Designing a minibinder against the UPF0102 protein COA38_07365

The target is COA38_07365, a UPF0102 family protein from Bacteroidota. Its site combines a helix, a strand, the loop between them and the C-terminal tail.

Target sequence: MYNTNISDEKLSGPSTFSVSSCKPTIMNHIDLGKEGERLAVNLLKTKNHRILHENYRFRRGEIDIISEFENQLIATEVKTRETTVFGPPHCAVSRTKQRQIISVMNSFIEQSQRTEEVRFDVISIVLGKRETKIEHIESAFYPLV

Starting 63-residue binder: MSERLRRRIRQVFFLSKNPEKRFELLFREEVEKNGGSEEFVRELRENFEENKRYYEEHKKEFQ

The two are predicted to dock like this:
Amino acid sequence: MYNTNISDEKLSGPSTFSVSSCKPTIMNHIDLGKEGERLAVNLLKTKNHRILHENYRFRRGEIDIISEFENQLIATEVKTRETTVFGPPHCAVSRTKQRQIISVMNSFIEQSQRTEEVRFDVISIVLGKRETKIEHIESAFYPLV
Amino acid sequence: MSERLRRRIRQVFFLSKNPEKRFELLFREEVEKNGGSEEFVRELRENFEENKRYYEEHKKEFQ
């Protein structure tokens, strides 16, 4: 229902004081990814997911969000970008990243001794000047051998 | 047996480094929930062996 749960909580706290350097980091650019992950967590909660972990790490990999929904375990990759970026589809996750996510999820499953069906989702967030667009792609990829 | 359970058994081969061990956990859990009728137990094991055969026949294709 809340596929468009757009939060304006982060309307650019007016940047405090600009750094005089020419770097574009003088604005509040430090956490495009953190803002995206916050929005994704909120979206999943409105869809009645129970959040089990945020930024779950194992060895060299990480899963942005692990949640539980309808007797399924869901690993969600969050992709956040600005409107001005041309690139692959929002839901694209490289094979290398897919293998990392699958490996980390396997570790979580073994440590927790869970046997539920597993699903791999993507939440794609595009931060635009007028609005934020959020798309939740369920079953974005499958654990292929 | 439900389609979800079939998918769970299939995932054993793609989400585990020890599919036999993971299947035994799944098997124990399902028998405790649904009772261990001979028909149900047979379905679980047949489905596991079917997926094992499929995985072994096709694993080179996914390398």

At the start, the binder's first helix lay along target residues Thr115 to Phe120 and reached the tail at Pro143 to Val145, while its second helix touched Ile109 and Thr115. All structures and binding outcomes described here came from a predictive model, not from experiment. Each round mutated the best design so far, the baseline.

1. With Arg4 to Glu, Phe14 to Tyr and Lys17 to Arg, the binder's predicted association with the target improved. In the first helix, Glu4 gave up the arginine's salt bridge to target Glu117 and hydrogen bond to the Glu70 backbone, and Tyr14 packed on Pro143 and Leu144 instead of Leu144 and Val145. In the following loop, Lys17 had sat near target Arg59, whereas Arg17 brushed Asn106 and Glu110. Relief of that like-charge pairing may have helped, but no mutation was tested alone. All three were carried forward.

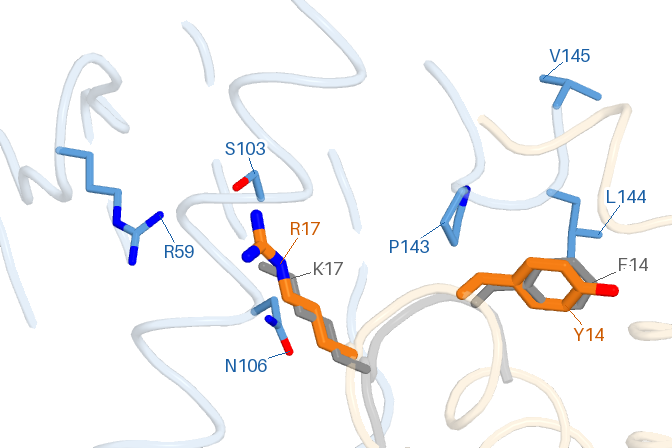
Phe14 to Tyr and Lys17 to Arg near target Arg59, Asn106 and Pro143 to Val145, with old side chains gray, new ones orange and target residues blue. Dashes in these pictures mark polar contacts in a single prediction; the discussion ignores those that don't recur across predictions.

2. The variant with Arg22 to Pro, Glu29 to Pro and Gln63 to His looked like a far worse binder than the baseline in the model. It could not be placed reliably. In the second helix, Arg22 had packed on target Ile109 and hydrogen-bonded to the Arg114 backbone, and Glu29 had bonded to Thr115; terminal Gln63 only grazed Arg99. Proline lacks a backbone amide hydrogen, so the helix itself may have suffered.

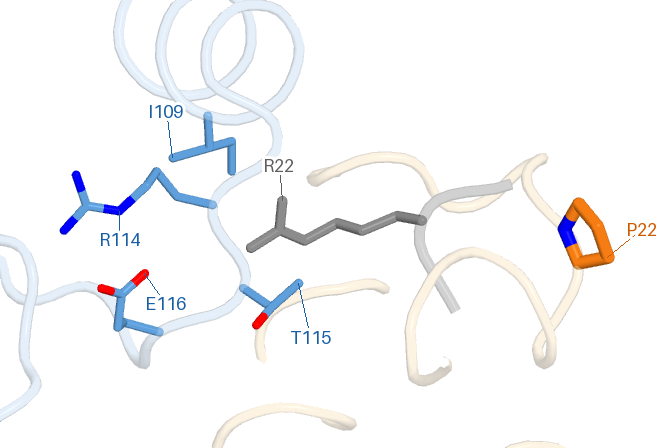
Arg22 to Pro, overlaid on the baseline pose, with target Ile109 and Arg114 to Glu116.

3. Arg7 to Tyr, Arg8 to Tyr and Arg22 to Val gave a variant that behaved, computationally, as a severely compromised binder. Its position on the target was uncertain. In the first helix, Arg7 had formed a salt bridge with target Glu117, while Arg8 had hydrogen-bonded to Thr115 and lain across Glu116 and Glu117. Neutral rings probably suit this acidic stretch poorly, though the change at 22 may also have counted.

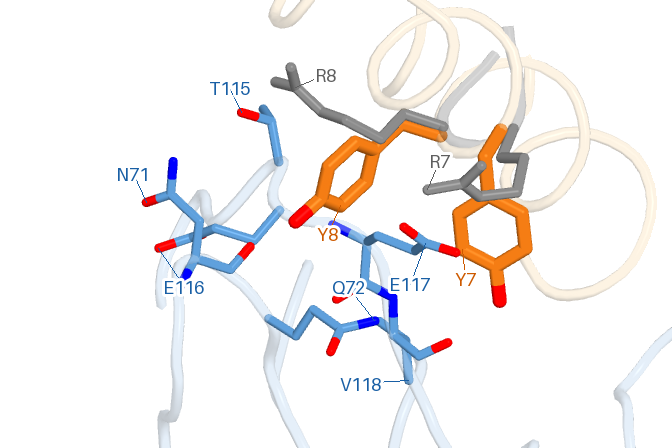
Arg7 to Tyr and Arg8 to Tyr, overlaid on the baseline pose, with target Thr115 to Val118.

4. Introducing Arg7 to His, Arg8 to Leu and Arg22 to His sharply lowered the predicted affinity. No dependable binding mode emerged. Histidine is shorter than arginine and mostly uncharged, making it a poor partner for target Glu117, and the leucine side chain cannot hydrogen-bond to Thr115.

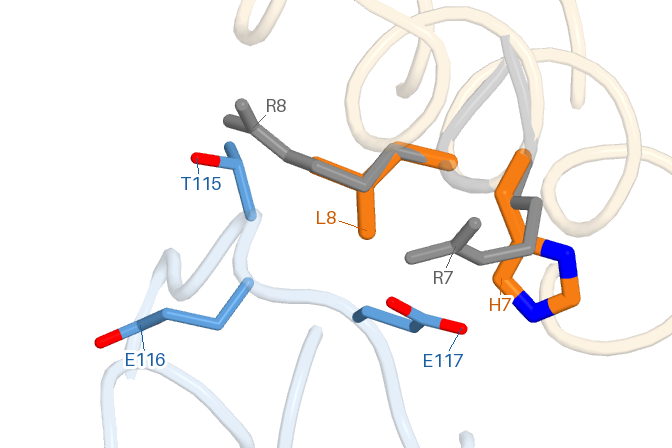
Arg7 to His and Arg8 to Leu, overlaid on the baseline pose, with target Thr115 to Glu117.

5. Carrying Leu15 to Arg, Arg22 to Asn and Leu26 to Ala, the binder formed a much weaker modelled interaction than the baseline. The model found no convincing placement. Leu15, late in the first helix, had rested on target Val118, Phe120 and Pro143, and Leu26, in the second, on Thr115. Putting a charge into that hydrophobic patch was plausibly costly, as was shortening the other side chains.

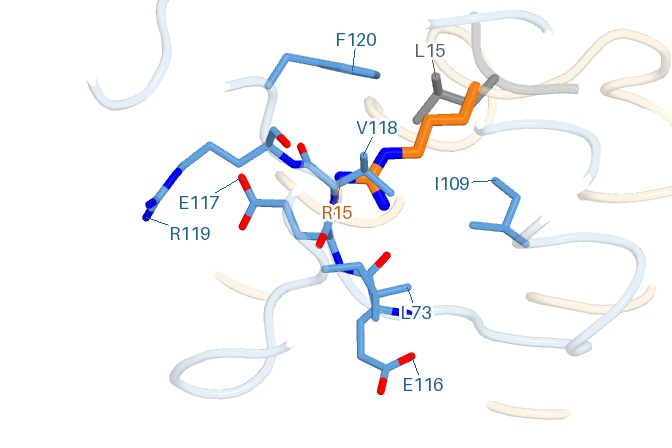
Leu15 to Arg, overlaid on the baseline pose, with target Ile109, Val118 and Phe120.

6. With Glu4 to His, Tyr14 to Met and Asn18 to Ile, the predicted association deteriorated badly. The arrangement of the complex became unreliable. Glu4 had hardly touched the target and Asn18, in the loop, made no persistent contact. Losing the ring against target Pro143 and Leu144 is one possible cause; an altered binder loop is another.

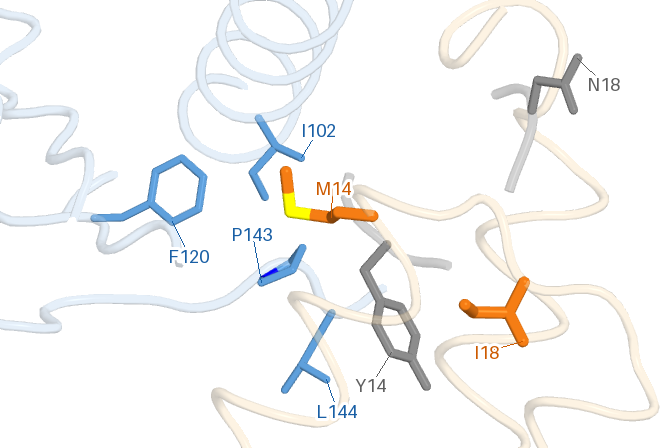
Tyr14 to Met and Asn18 to Ile, with target Ile102, Phe120, Pro143 and Leu144.

7. The variant with Glu4 to Asp, Arg7 to His and Arg8 to Ser was predicted to bind far worse than the baseline. It had no well-defined pose. Arg22 was retained this time and position 4 changed conservatively, which points toward the loss of the arginines facing target Thr115 to Glu117, without separating them.

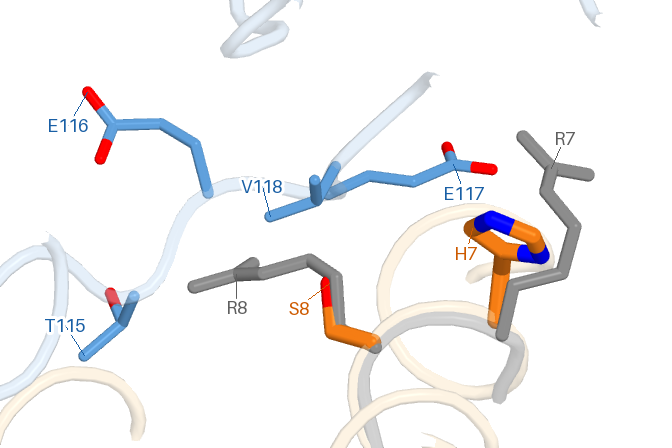
Arg7 to His and Arg8 to Ser, overlaid on the baseline pose, with target Thr115 to Val118.

8. Tyr14 to Phe, Arg22 to Asn and Leu25 to Tyr produced what the model treated as a heavily compromised binder. It was not docked with any certainty. Phe14 had packed on the target's tail in the starting design, so suspicion falls more on the second helix. There, asparagine might not reach arginine's partners, and tyrosine might crowd the spot where Leu25 met target Gln113 and Thr115.

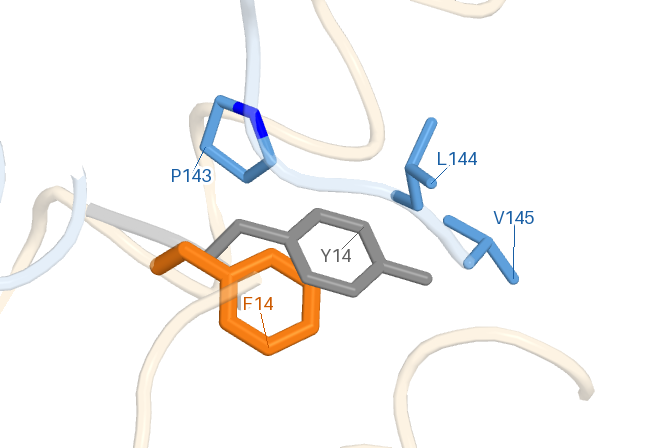
Tyr14 to Phe, with target Pro143, Leu144 and Val145.

9. Introducing Glu29 to Lys alone raised the predicted affinity. The glutamate had hydrogen-bonded to target Thr115; the lysine still packed there but bonded to the Gln113 backbone. Its long side chain can donate a hydrogen bond to a carbonyl, which glutamate cannot, and its charge may better suit a neighborhood containing Glu116 and Glu117. Lys29 joined the baseline.

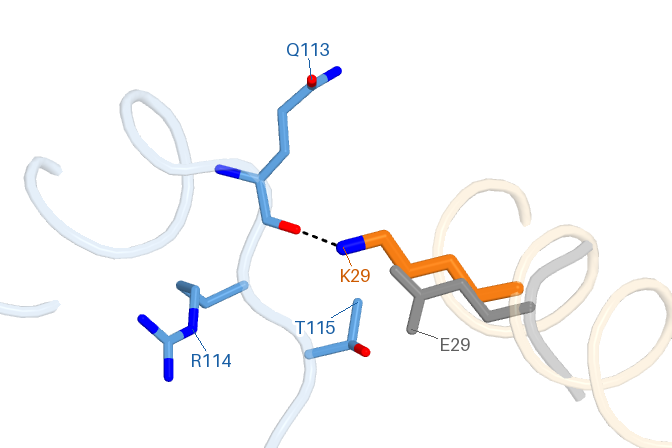
Glu29 to Lys, with target Gln113, Arg114 and Thr115.

10. Carrying Arg7 to Asn, Gln11 to Ala and Leu15 to Val, the binder made a far weaker predicted interaction than the baseline. The pose shifted. Asn7 lay on target Tyr142, and Ala11 on Pro143, without the hydrogen bond that Gln11 had made from the first helix to the Val118 backbone. Val15 kept the hydrophobic contacts and added Ile109. Binder Arg8 took over the Glu117 salt bridge but let go of Thr115, suggesting that the original polar contacts had held the helix in register.

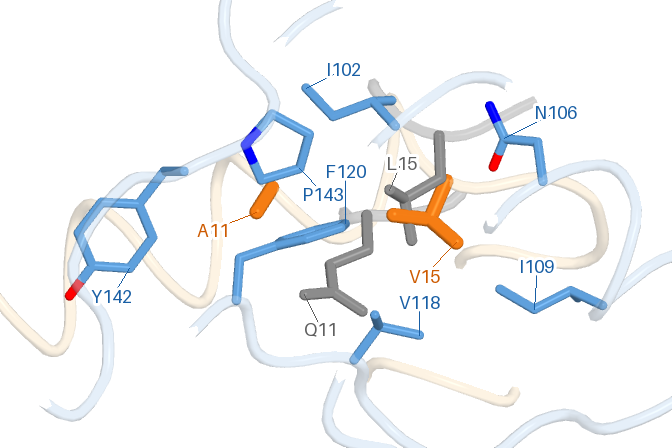
Leu15 to Val and Gln11 to Ala, with target Ile109, Val118, Phe120 and Pro143.

11. With Leu15 to Tyr, Leu25 to Met and Phe62 to His, the modelled association deteriorated greatly. Tyr15 traded target Phe120 for Ile109, Met25 kept the leucine's partners, and His62, near the binder's C-terminus, lost the phenylalanine's contact with Leu144. Poorer hydrophobic packing is possible, but these modest changes do not explain the size of the drop.

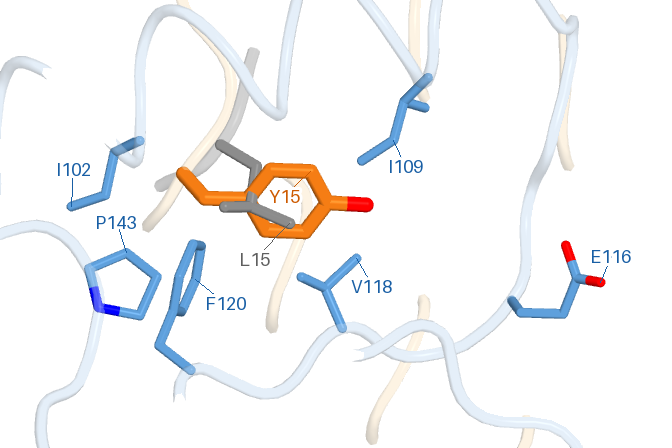
Leu15 to Tyr, with target Ile109, Val118, Phe120 and Pro143.

12. The variant with Gln11 to Asp, Tyr14 to Phe and Arg22 to Lys looked like a much poorer binder than the baseline in the prediction. No trustworthy complex resulted. The changes at 14 and 22 were conservative, making Asp11 the likeliest cause: it is shorter than glutamine, lacks the amide that bonded to target Val118, and would bring negative charge beside Glu117.

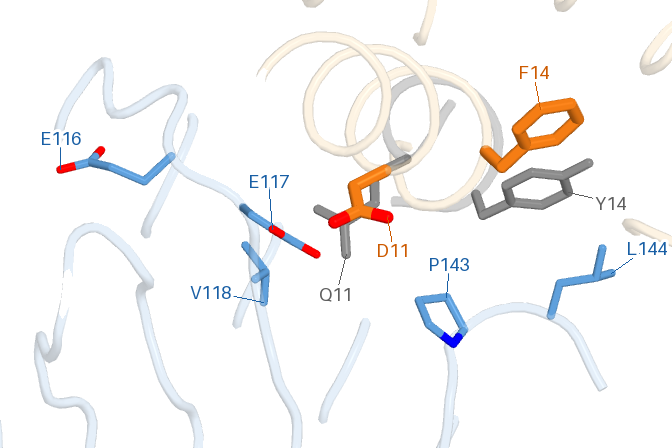
Gln11 to Asp and Tyr14 to Phe, overlaid on the baseline pose, with target Glu117, Val118, Pro143 and Leu144.

13. The Leu25 to Gln variant behaved as a compromised binder in the model. Leucine had packed on target Gln113 and Thr115, whereas glutamine merely skimmed Thr115. This single mutation suggests that even these polar target residues offer a surface best covered by a nonpolar side chain.

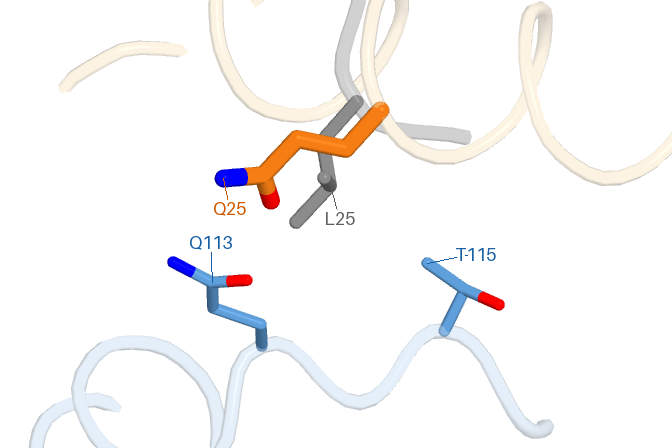
Leu25 to Gln, with target Gln113 and Thr115.

14. Introducing Gln11 to Asp, Leu25 to Met and Leu26 to Arg lowered the predicted affinity steeply. The binder's placement was unresolved. Asp11 again removed the amide facing target Val118, while Arg26 replaced a nonpolar contact on Thr115 with a bulky charge. Either could have contributed, and Met25 cannot be cleared.

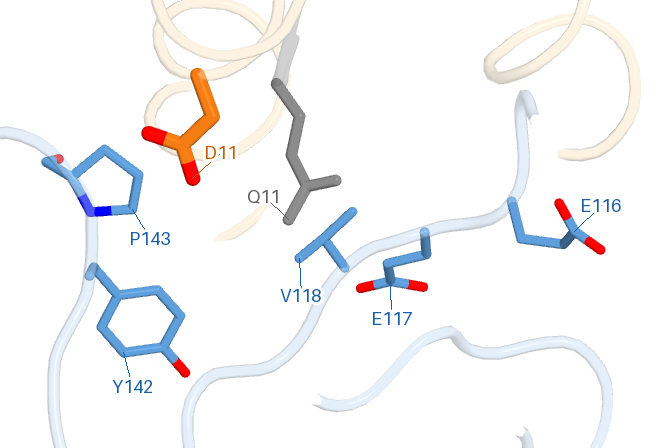
Gln11 to Asp, with target Glu116 to Val118, Tyr142 and Pro143.

15. Carrying Arg8 to Tyr, Tyr14 to Ile and Lys29 to Arg, the binder formed a computed interaction far weaker than the baseline's. Tyr8 made no lasting contact, and binder Arg7 and Leu25 lost packing on target Glu117 and Thr115, respectively. Ile14 covered Pro143 to Val145, and Arg29 bonded to Thr115 instead of Gln113. These new contacts apparently could not replace the network around Arg8.

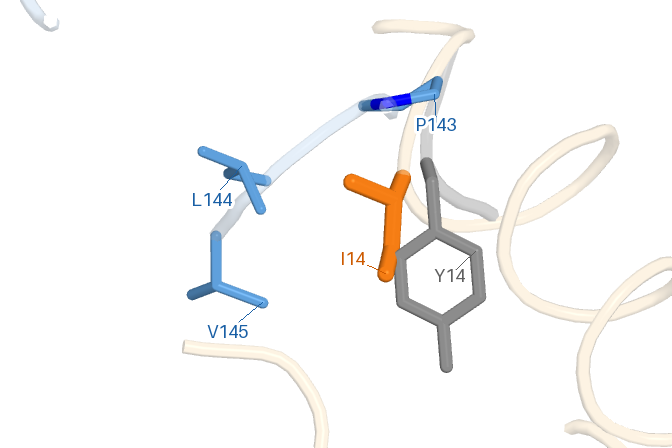
Tyr14 to Ile, with target Pro143, Leu144 and Val145.

16. With Arg22 to Trp, Phe27 to Val and Asn47 to Ser, the predicted association improved. Trp22 packed on target Thr115, giving up the arginine's contacts with Ile109 and Arg114. Positions 27 and 47, in the second and third helices, stayed off the interface. Binder Ser16 gained a hydrogen bond to target Asn106, while Leu15 left Phe120 and Pro143, and Gln11 left Glu117. The broad indole may cover the target loop well, but the credit cannot be divided. All three mutations were kept.

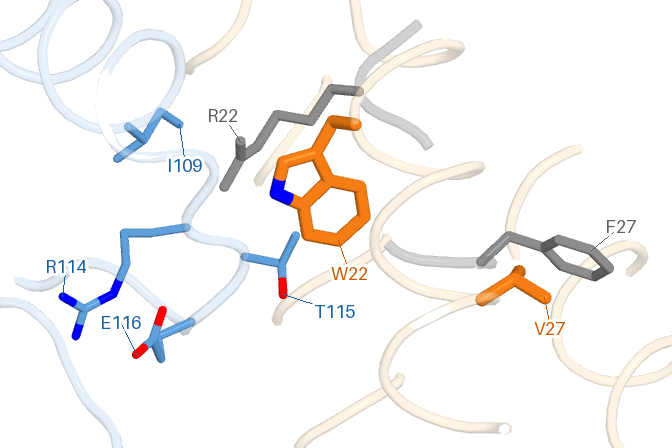
Arg22 to Trp and Phe27 to Val, with target Ile109 and Arg114 to Glu116.

The best design combined the mutations of rounds 1, 9 and 16. It was predicted to bind far better than the start, with a confidently modelled interface.

Final binder: MSEELRRRIRQVFYLSRNPEKWFELLVRKEVEKNGGSEEFVRELRESFEENKRYYEEHKKEFQ

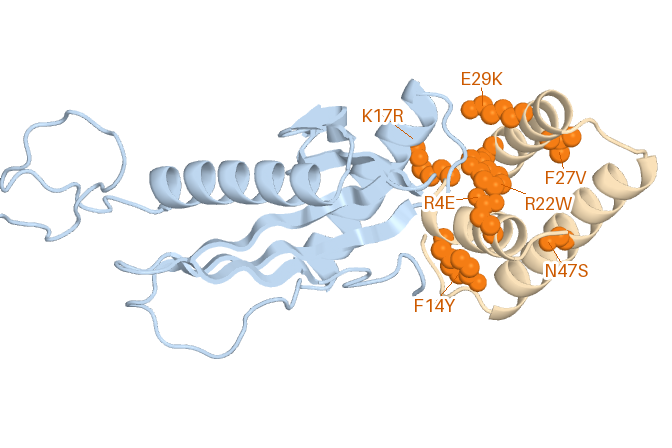
The final complex, with the target pale blue, the binder pale orange and side chains that differ from the start as orange spheres.

The predictions favor a binder whose first helix offers Arg7 to target Glu117, Arg8 to Thr115 and Glu116, and the Gln11 amide to the Val118 backbone. Further along, they favor a ring at 14 against Pro143 and Leu144, leucine at 15 against Ile109 and Val118, and a small hydrogen-bonding residue, Ser16, at Asn106. From the second helix, they favor nonpolar cover for Thr115 by Trp22, Leu25 and Leu26, with Lys29 reaching the Gln113 backbone.

They disfavor removing the arginines at 7 and 8, aspartate at 11, charge at 15 or 26, glutamine at 25 and prolines in the second helix. Only the preferences for Lys29 over glutamate and Leu25 over glutamine rest on single mutations; the others are inferred from combined changes and modelled contacts.